Side-chain substitutions in a nanobody against a DUF4351 domain-containing protein

The starting design is a 122-residue nanobody whose three binding loops, CDR1, CDR2 and CDR3, lie across a mostly helical surface of a DUF4351 domain-containing protein from Thermosynechococcus. All structures and binding effects described here are predicted by computation, and none has been measured.

Target sequence: AREEGLQQGLQQGLQQGLQQGLQQGLQEGEVLVVLRLLRRRFGSVPRELEECIRHLSPNQIEALAEALLDFTDLEEVFAWLNRSA

Starting nanobody: QVQLVESGGGLVQPGGSLRLSCAASGFTGYILFIGWYRQAPGKQRELVARFLGNVAIEYADSVKGRFTISGDNAKNTVYLQMNSLKPEDTAVYYCNAAAVTRGNLYEVEEYWGQGTQVTVSS

Predicted complex (target, then binder):
Amino acid sequence: AREEGLQQGLQQGLQQGLQQGLQQGLQEGEVLVVLRLLRRRFGSVPRELEECIRHLSPNQIEALAEALLDFTDLEEVFAWLNRSA
Amino acid sequence: QVQLVESGGGLVQPGGSLRLSCAASGFTGYILFIGWYRQAPGKQRELVARFLGNVAIEYADSVKGRFTISGDNAKNTVYLQMNSLKPEDTAVYYCNAAAVTRGNLYEVEEYWGQGTQVTVSS
């Protein structure tokens, strides 16, 4: 009983750590791709704009990635971030 | 010229509520961040809650579920509703914004209000 409780606690901790690490890695990867596309398209990306983009949800990051294909200047990124959802 | 003016601070008992207001004026481009920081005596200024553009909200873990940030775009006003206040929420609360002008999208400017004191005492 005591040994089973310790094993269950360890397994739960490992599962939580793995799930958190996978989610963080996927989100960071999506952000890095979008930032690379923005830099390729518009040159530099202001540090504060990068910070704002790093806080977007996965759905928002994917939407931005699709929208940036149609952008012609950096201002449209700022406008996109300030539009109604 | 950009101005941020806070109001709504005061003295409140633990468990009480306060609502802070930040009136923003003079912005001529895009706001990237706008929200609230706080600074308790002897501590560094820390984020409480902020809007990221019009797409997301960030809260400090210590205030999640108790504080709510909201905005009124027509009045350029940002609010912080603070419920279930605790003594550790005692601090000067500052409105903060980071924004660009359309004339220079690569030069982000940061703005701070003068602060409003919130004191939670038993």

Residues are numbered sequentially along each chain, without an antibody scheme. The binder's Tyr30, Leu32, Val100 and Leu105 gather around Phe78 of the target, and its Tyr30 and Arg102 make polar contacts with target Glu75. Binder Phe33 rests on the target helix bearing Glu48, Glu51 and Cys52, while CDR2 reaches from target Glu51 and His55 across to Leu81 and Asn82. Each candidate is made from the running best, initially this design, and compared with it.

The first candidate carries R50I, replacing a CDR2 arginine that forms a salt bridge with target Glu51. This variant is predicted to lose a great deal of affinity and is dropped. It cannot be placed reliably on the target, so it is unclear whether the missing charge or the branched, nonpolar isoleucine is responsible.

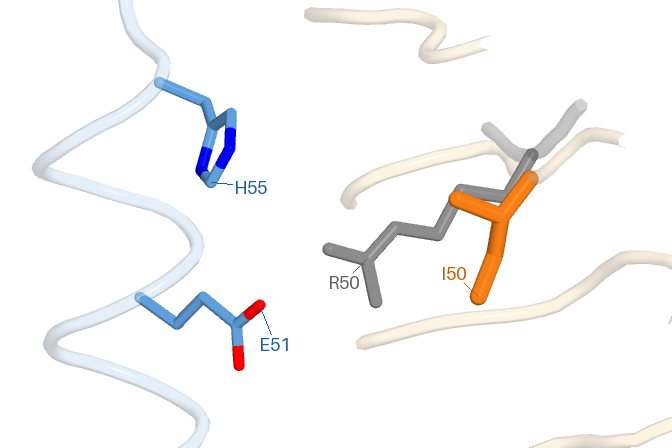
R50I beside target Glu51 and His55, with the old side chain in gray, the new one in orange and target residues in blue. Dashes in these pictures mark polar contacts in a single prediction; only those that persist from model to model count as bonds in the text.

The next candidate pairs Y30N with R50K. In CDR1, Tyr30 hydrogen-bonds to target Glu75 and lies against Phe78 and Ala79, while Arg50 pairs with target Glu51. The computed outcome is a large loss of binding, with no dependable pose. Lysine keeps the charge, whereas asparagine gives up a broad aromatic surface, but the two effects cannot be separated.

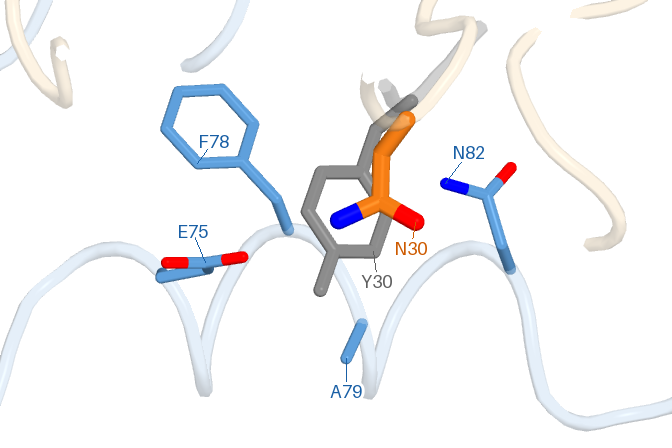
Y30N with target Glu75, Phe78, Ala79 and Asn82.

L32H and E58H replace a CDR1 leucine touching target Glu48, Leu49 and Phe78 and a CDR2 glutamate hydrogen-bonded to target His55. Taken together, they appear in the prediction to disfavor binding strongly. No clear complex emerges. A polar imidazole may suit the largely nonpolar surroundings of Leu32 poorly, although E58H could also contribute.

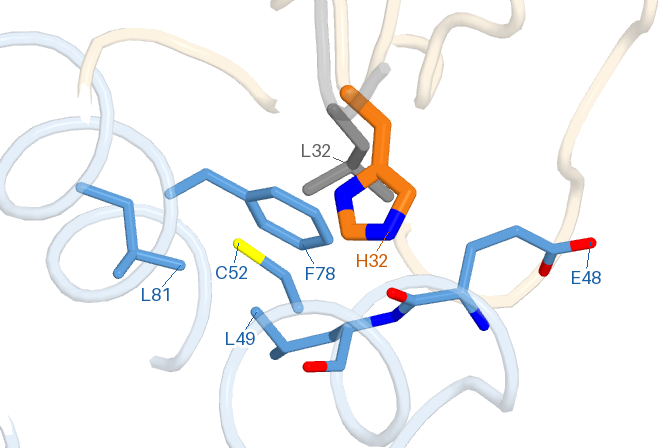
L32H with target Glu48, Leu49, Cys52, Phe78 and Leu81.

G53D comes with Y106M. Gly53 in CDR2 only grazes target Cys52, Leu81 and Asn82, and Tyr106 in CDR3 hydrogen-bonds to the backbone of target Phe42 while resting on Ser44 and Leu74. Our model suggests that the pair severely hinders recognition of the target. The pose is uncertain, but a charge beside nonpolar side chains and the removal of the tyrosine are both plausible costs.

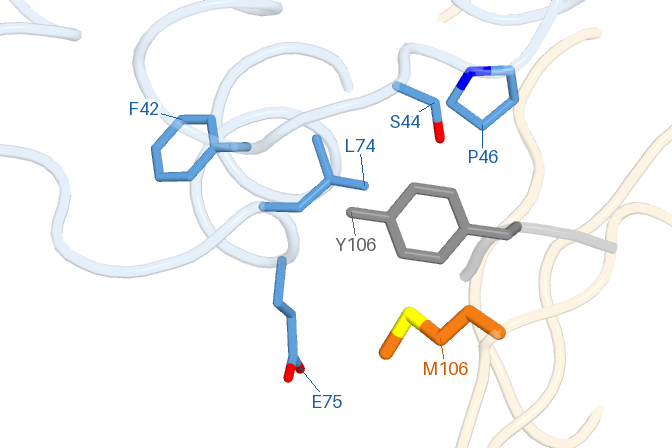
Y106M, laid onto the earlier design's pose, with target Phe42, Ser44, Pro46, Leu74 and Glu75.

L32F enlarges the leucine beside target Leu49 and Phe78, and Y106S shrinks the tyrosine lying on target Ser44 and Leu74. In the running best, this combination seems by computation highly unfavorable to binding. The binder finds no well-defined position. Phenylalanine may crowd its site, and serine is probably too short to reach the tyrosine's partners.

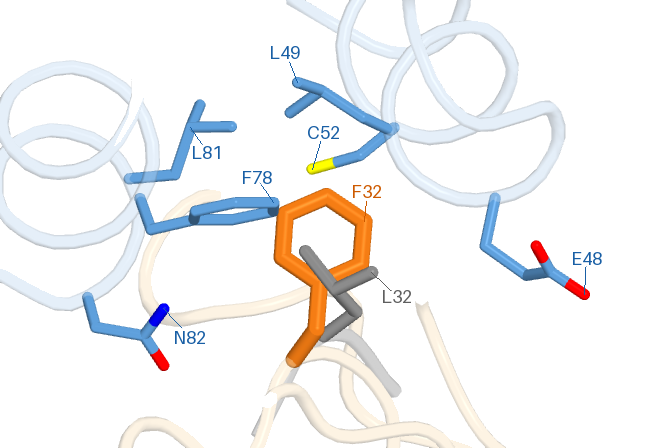
L32F with target Glu48, Leu49, Cys52, Phe78, Leu81 and Asn82.

G53D returns with Y106I, again changing the glycine near target Leu81 and the tyrosine bonded to target Phe42. This variant is expected to bind far less tightly than the running best, and it too lacks a reliable pose. Both aspartate candidates also remove Tyr106, so neither shows what the aspartate does alone.

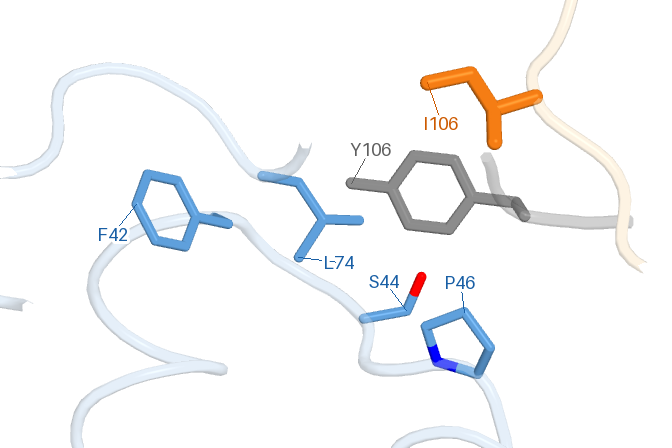
Y106I, laid onto the earlier design's pose, with target Phe42, Ser44, Pro46 and Leu74.

A98K and A99S alter two CDR3 alanines that make no lasting contact with the target. The variant gains predicted affinity and replaces the starting design as the running best. Lys98 just reaches target Glu48, and Ser99 stays out of the interface. Binder Tyr106 moves its hydrogen bond from the backbone of target Phe42 to that of Ser44. A positive charge near an acidic helix may help, though such light contact hardly explains the gain.

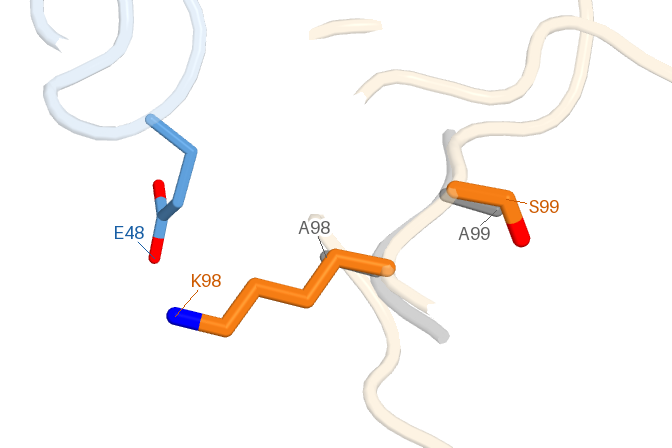
A98K and A99S with target Glu48.

R50H puts histidine in place of the arginine paired with target Glu51. The modelled outcome is no real change in binding, and arginine is kept. His50 has no persistent target contact, while binder Leu32 shifts from target Leu49 to Cys52. The salt bridge thus looks dispensable in this background, and the earlier isoleucine result may reflect the shape of that side chain.

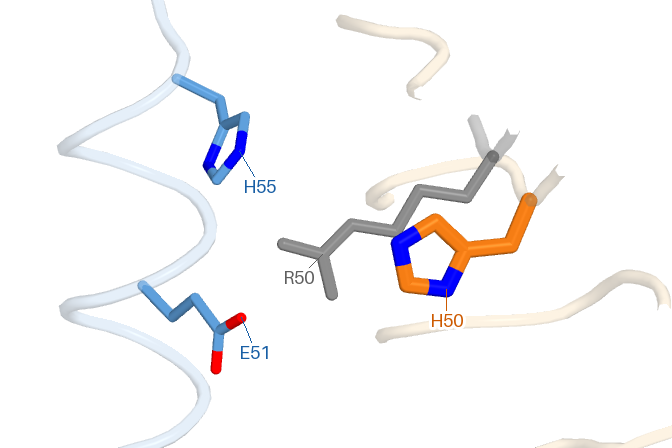
R50H with target Glu51 and His55.

L105G removes a CDR3 side chain that lies against target Leu74, Glu75 and Phe78. Taken on its own, it appears to disfavor binding in the model and is set aside. Gly105 makes none of these contacts. The likely cost is uncovered nonpolar surface, perhaps along with a more flexible loop.

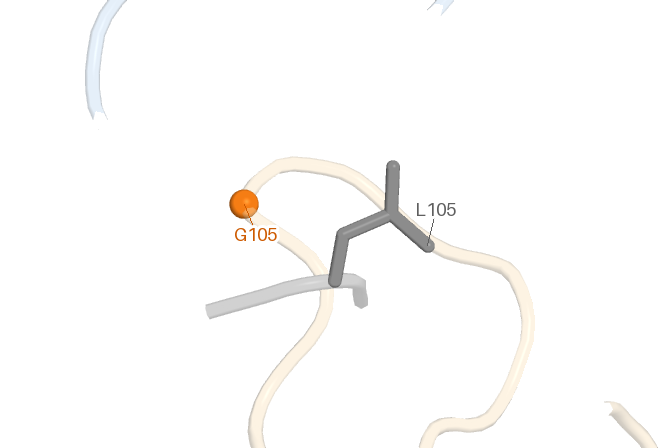
L105G, with the old binder laid onto the new pose and no target residue close enough to be drawn.

A56W places a large ring in CDR2, where alanine only brushes target Leu56 and Gln60. Our model suggests that it hinders recognition, so alanine stays. Trp56 settles against target His55, but the binder's Leu32, Leu52 and Val55 lose contact with target Leu49, Cys52 and Leu81, respectively. The ring seems to gain its contact at the expense of the surrounding fit.

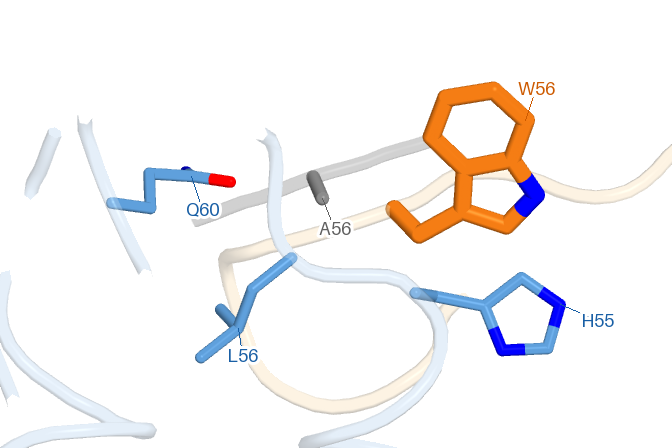
A56W with target His55, Leu56 and Gln60.

Y30L is combined with N54I. Tyr30 now touches target Asn82 as well as Glu75, Phe78 and Ala79, and Asn54 in CDR2 hydrogen-bonds to the target backbone at Leu81 and Arg83. Placed in the running best, the pair is predicted to be very unfavorable to binding. No trustworthy pose results. Neither new side chain can form a hydrogen bond, which may matter at either site.

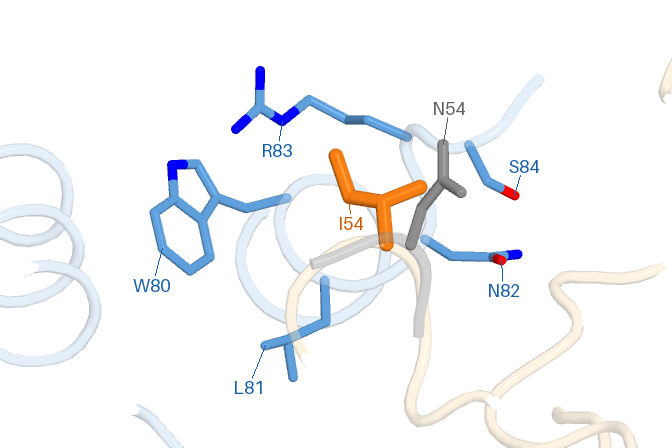
N54I with target Trp80, Leu81, Asn82, Arg83 and Ser84.

E58D shortens the glutamate that hydrogen-bonds to target His55. By prediction, the variant should bind about as well as the running best, and it is not adopted. Asp58 scarcely reaches the histidine, while binder Lys98 gains a salt bridge with target Glu48. Either the hydrogen bond is worth little or the new pairing offsets its loss.

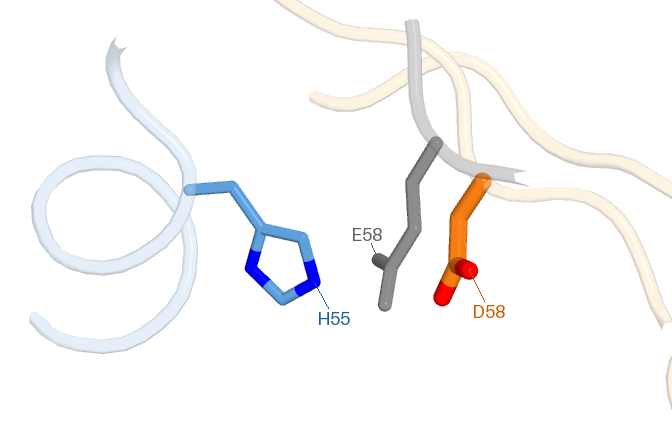
E58D with target His55.

L52E replaces a CDR2 leucine resting on target Cys52 and His55, and G103S changes a CDR3 glycine with no regular target contact. This variant gains computed affinity and becomes the running best. Glu52 hydrogen-bonds to target His55 as binder Glu58 gives up that bond, and Ser103 makes no lasting contact. The new bond may outweigh the like charge of nearby target Glu51, but an effect of serine on its loop cannot be excluded.

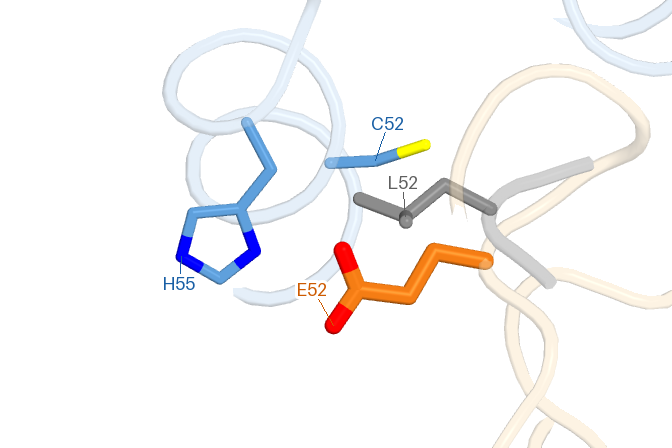
L52E with target Cys52 and His55.

I31Y and F33N both fall in CDR1, where Ile31 makes a backbone hydrogen bond to target Asn82 and Phe33 covers target Glu48, Glu51 and Cys52. The predicted outcome is a large loss of binding. Tyr31 keeps the backbone bond, but Asn33 loses touch with the helix, and the binder's Arg50 and Glu52 lose their bonds to target Glu51 and His55. Removal of the phenyl ring is the likelier cause, though it is not tested alone.

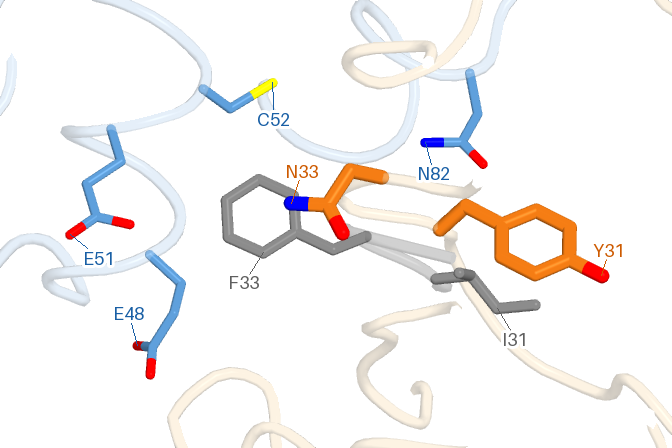
F33N and I31Y with target Glu48, Glu51, Cys52 and Asn82.

R50L and N54Y replace the arginine paired with target Glu51 and the asparagine bonded to the target backbone at Leu81 and Arg83. Together they appear in the model to disfavor binding heavily. Leu50 has no stable partner, and Tyr54 leans on those two target residues without the hydrogen bonds. Binder Val55 also lets go of target Gln60 and Leu81. The bulky ring may displace CDR2, and leucine may share the difficulty of isoleucine at position 50.

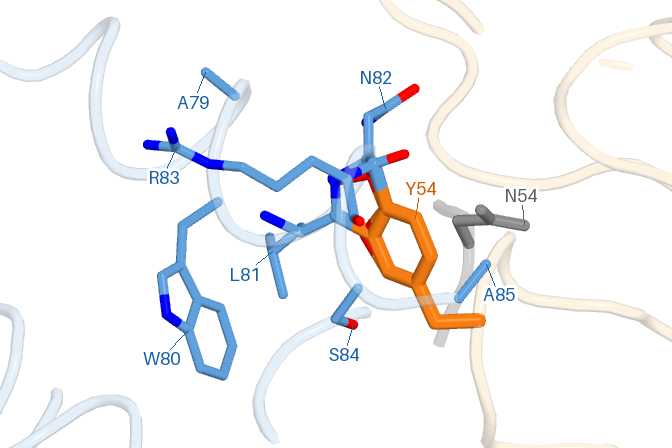
N54Y with the target stretch from Ala79 to Ala85.

G53M adds a long, flexible side chain where glycine only skims target Cys52, Leu81 and Asn82. Our model suggests that it enhances recognition, and the candidate becomes the running best. Met53 packs against those residues and target Phe78, and binder Val55 gains contact with target Cys52 and His55. Methionine probably fills a nonpolar hollow between the helices, which seems to more than repay the loss of the binder's Arg50 salt bridge and Ile31 backbone bond.

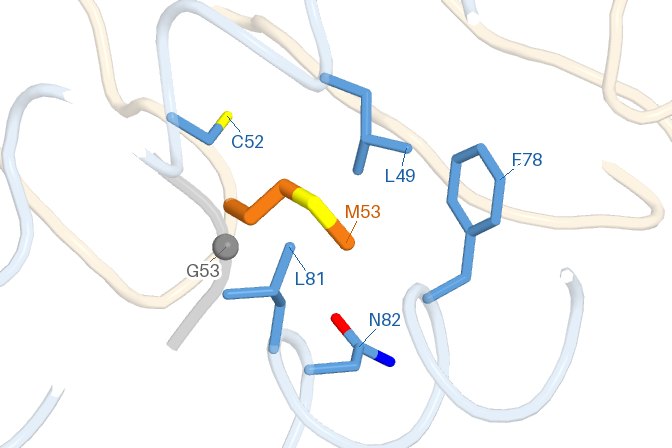
G53M with target Leu49, Cys52, Phe78, Leu81 and Asn82.

Y30Q changes the tyrosine on target Glu75 and Phe78, and V108L lengthens a CDR3 valine touching target Pro46 and Glu48. In the running best, the pair seems by prediction strongly unfavorable to binding. No convincing pose is available to explain this. Every candidate lacking Tyr30 fares badly, which points to the tyrosine, but each carries a second substitution.

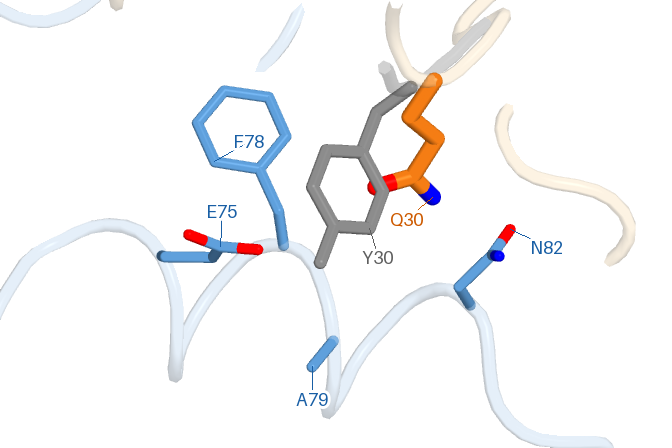
Y30Q, laid onto the earlier design's pose, with target Glu75, Phe78, Ala79 and Asn82.

Y106P replaces the tyrosine that now hydrogen-bonds to the backbone of target Phe42 and lies against Phe42, Ser44, Val45 and Leu74. The variant is expected to bind much less tightly than the running best. Pro106 touches only target Ser44 and Pro46, and binder Leu105 loses target Leu74. This single substitution suggests that the tyrosine anchors CDR3, although proline may also distort the backbone.

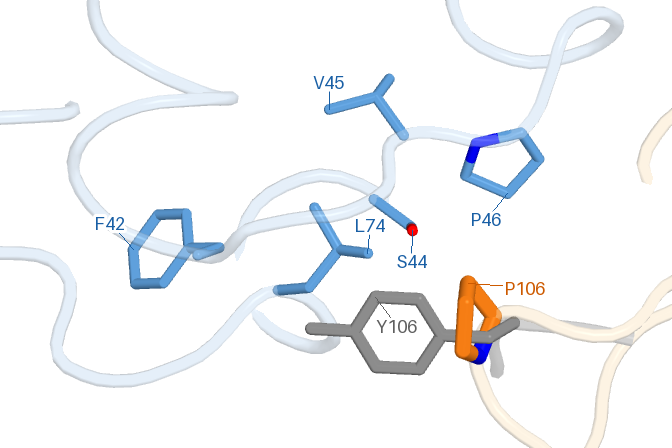
Y106P with target Phe42, Ser44, Val45, Pro46 and Leu74.

The best design overall is the G53M candidate, which also carries L52E, A98K, A99S and G103S. It is predicted to bind far better than the starting design, and its interface is modelled with confidence.

Final nanobody: QVQLVESGGGLVQPGGSLRLSCAASGFTGYILFIGWYRQAPGKQRELVARFEMNVAIEYADSVKGRFTISGDNAKNTVYLQMNSLKPEDTAVYYCNAKSVTRSNLYEVEEYWGQGTQVTVSS

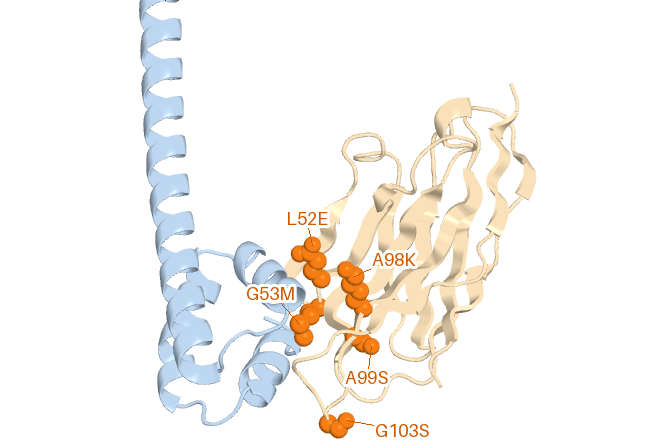
The whole final complex, with the target in pale blue, the binder in pale orange and the side chains that differ from the start as orange spheres.

The predictions favor a binder that covers the target's nonpolar surface around Phe78, including Leu49, Cys52, Leu74 and Leu81. Leucines at binder positions 32 and 105, valines at 55 and 100, and methionine at 53 provide this cover, with single substitutions directly supporting Met53 and Leu105. Around them, the favored designs keep aromatic rings at 30, 33 and 106, with both tyrosines making hydrogen bonds, and a small polar asparagine at 54 against the target backbone.

Charged contacts appear more negotiable. The favored design offers Glu52 and Glu58 to target His55, Lys98 to target Glu48 and Arg102 to target Glu75, yet aspartate is tolerated at binder position 58 and histidine at 50. The predictions argue against isoleucine at 50, tryptophan at 56, glycine at 105 and proline at 106. With less certainty, since the evidence comes from paired substitutions, they also argue against removing the rings at 30 and 33, replacing Leu32 with a ring, placing a charge at 53, or putting a bulky side chain at 54.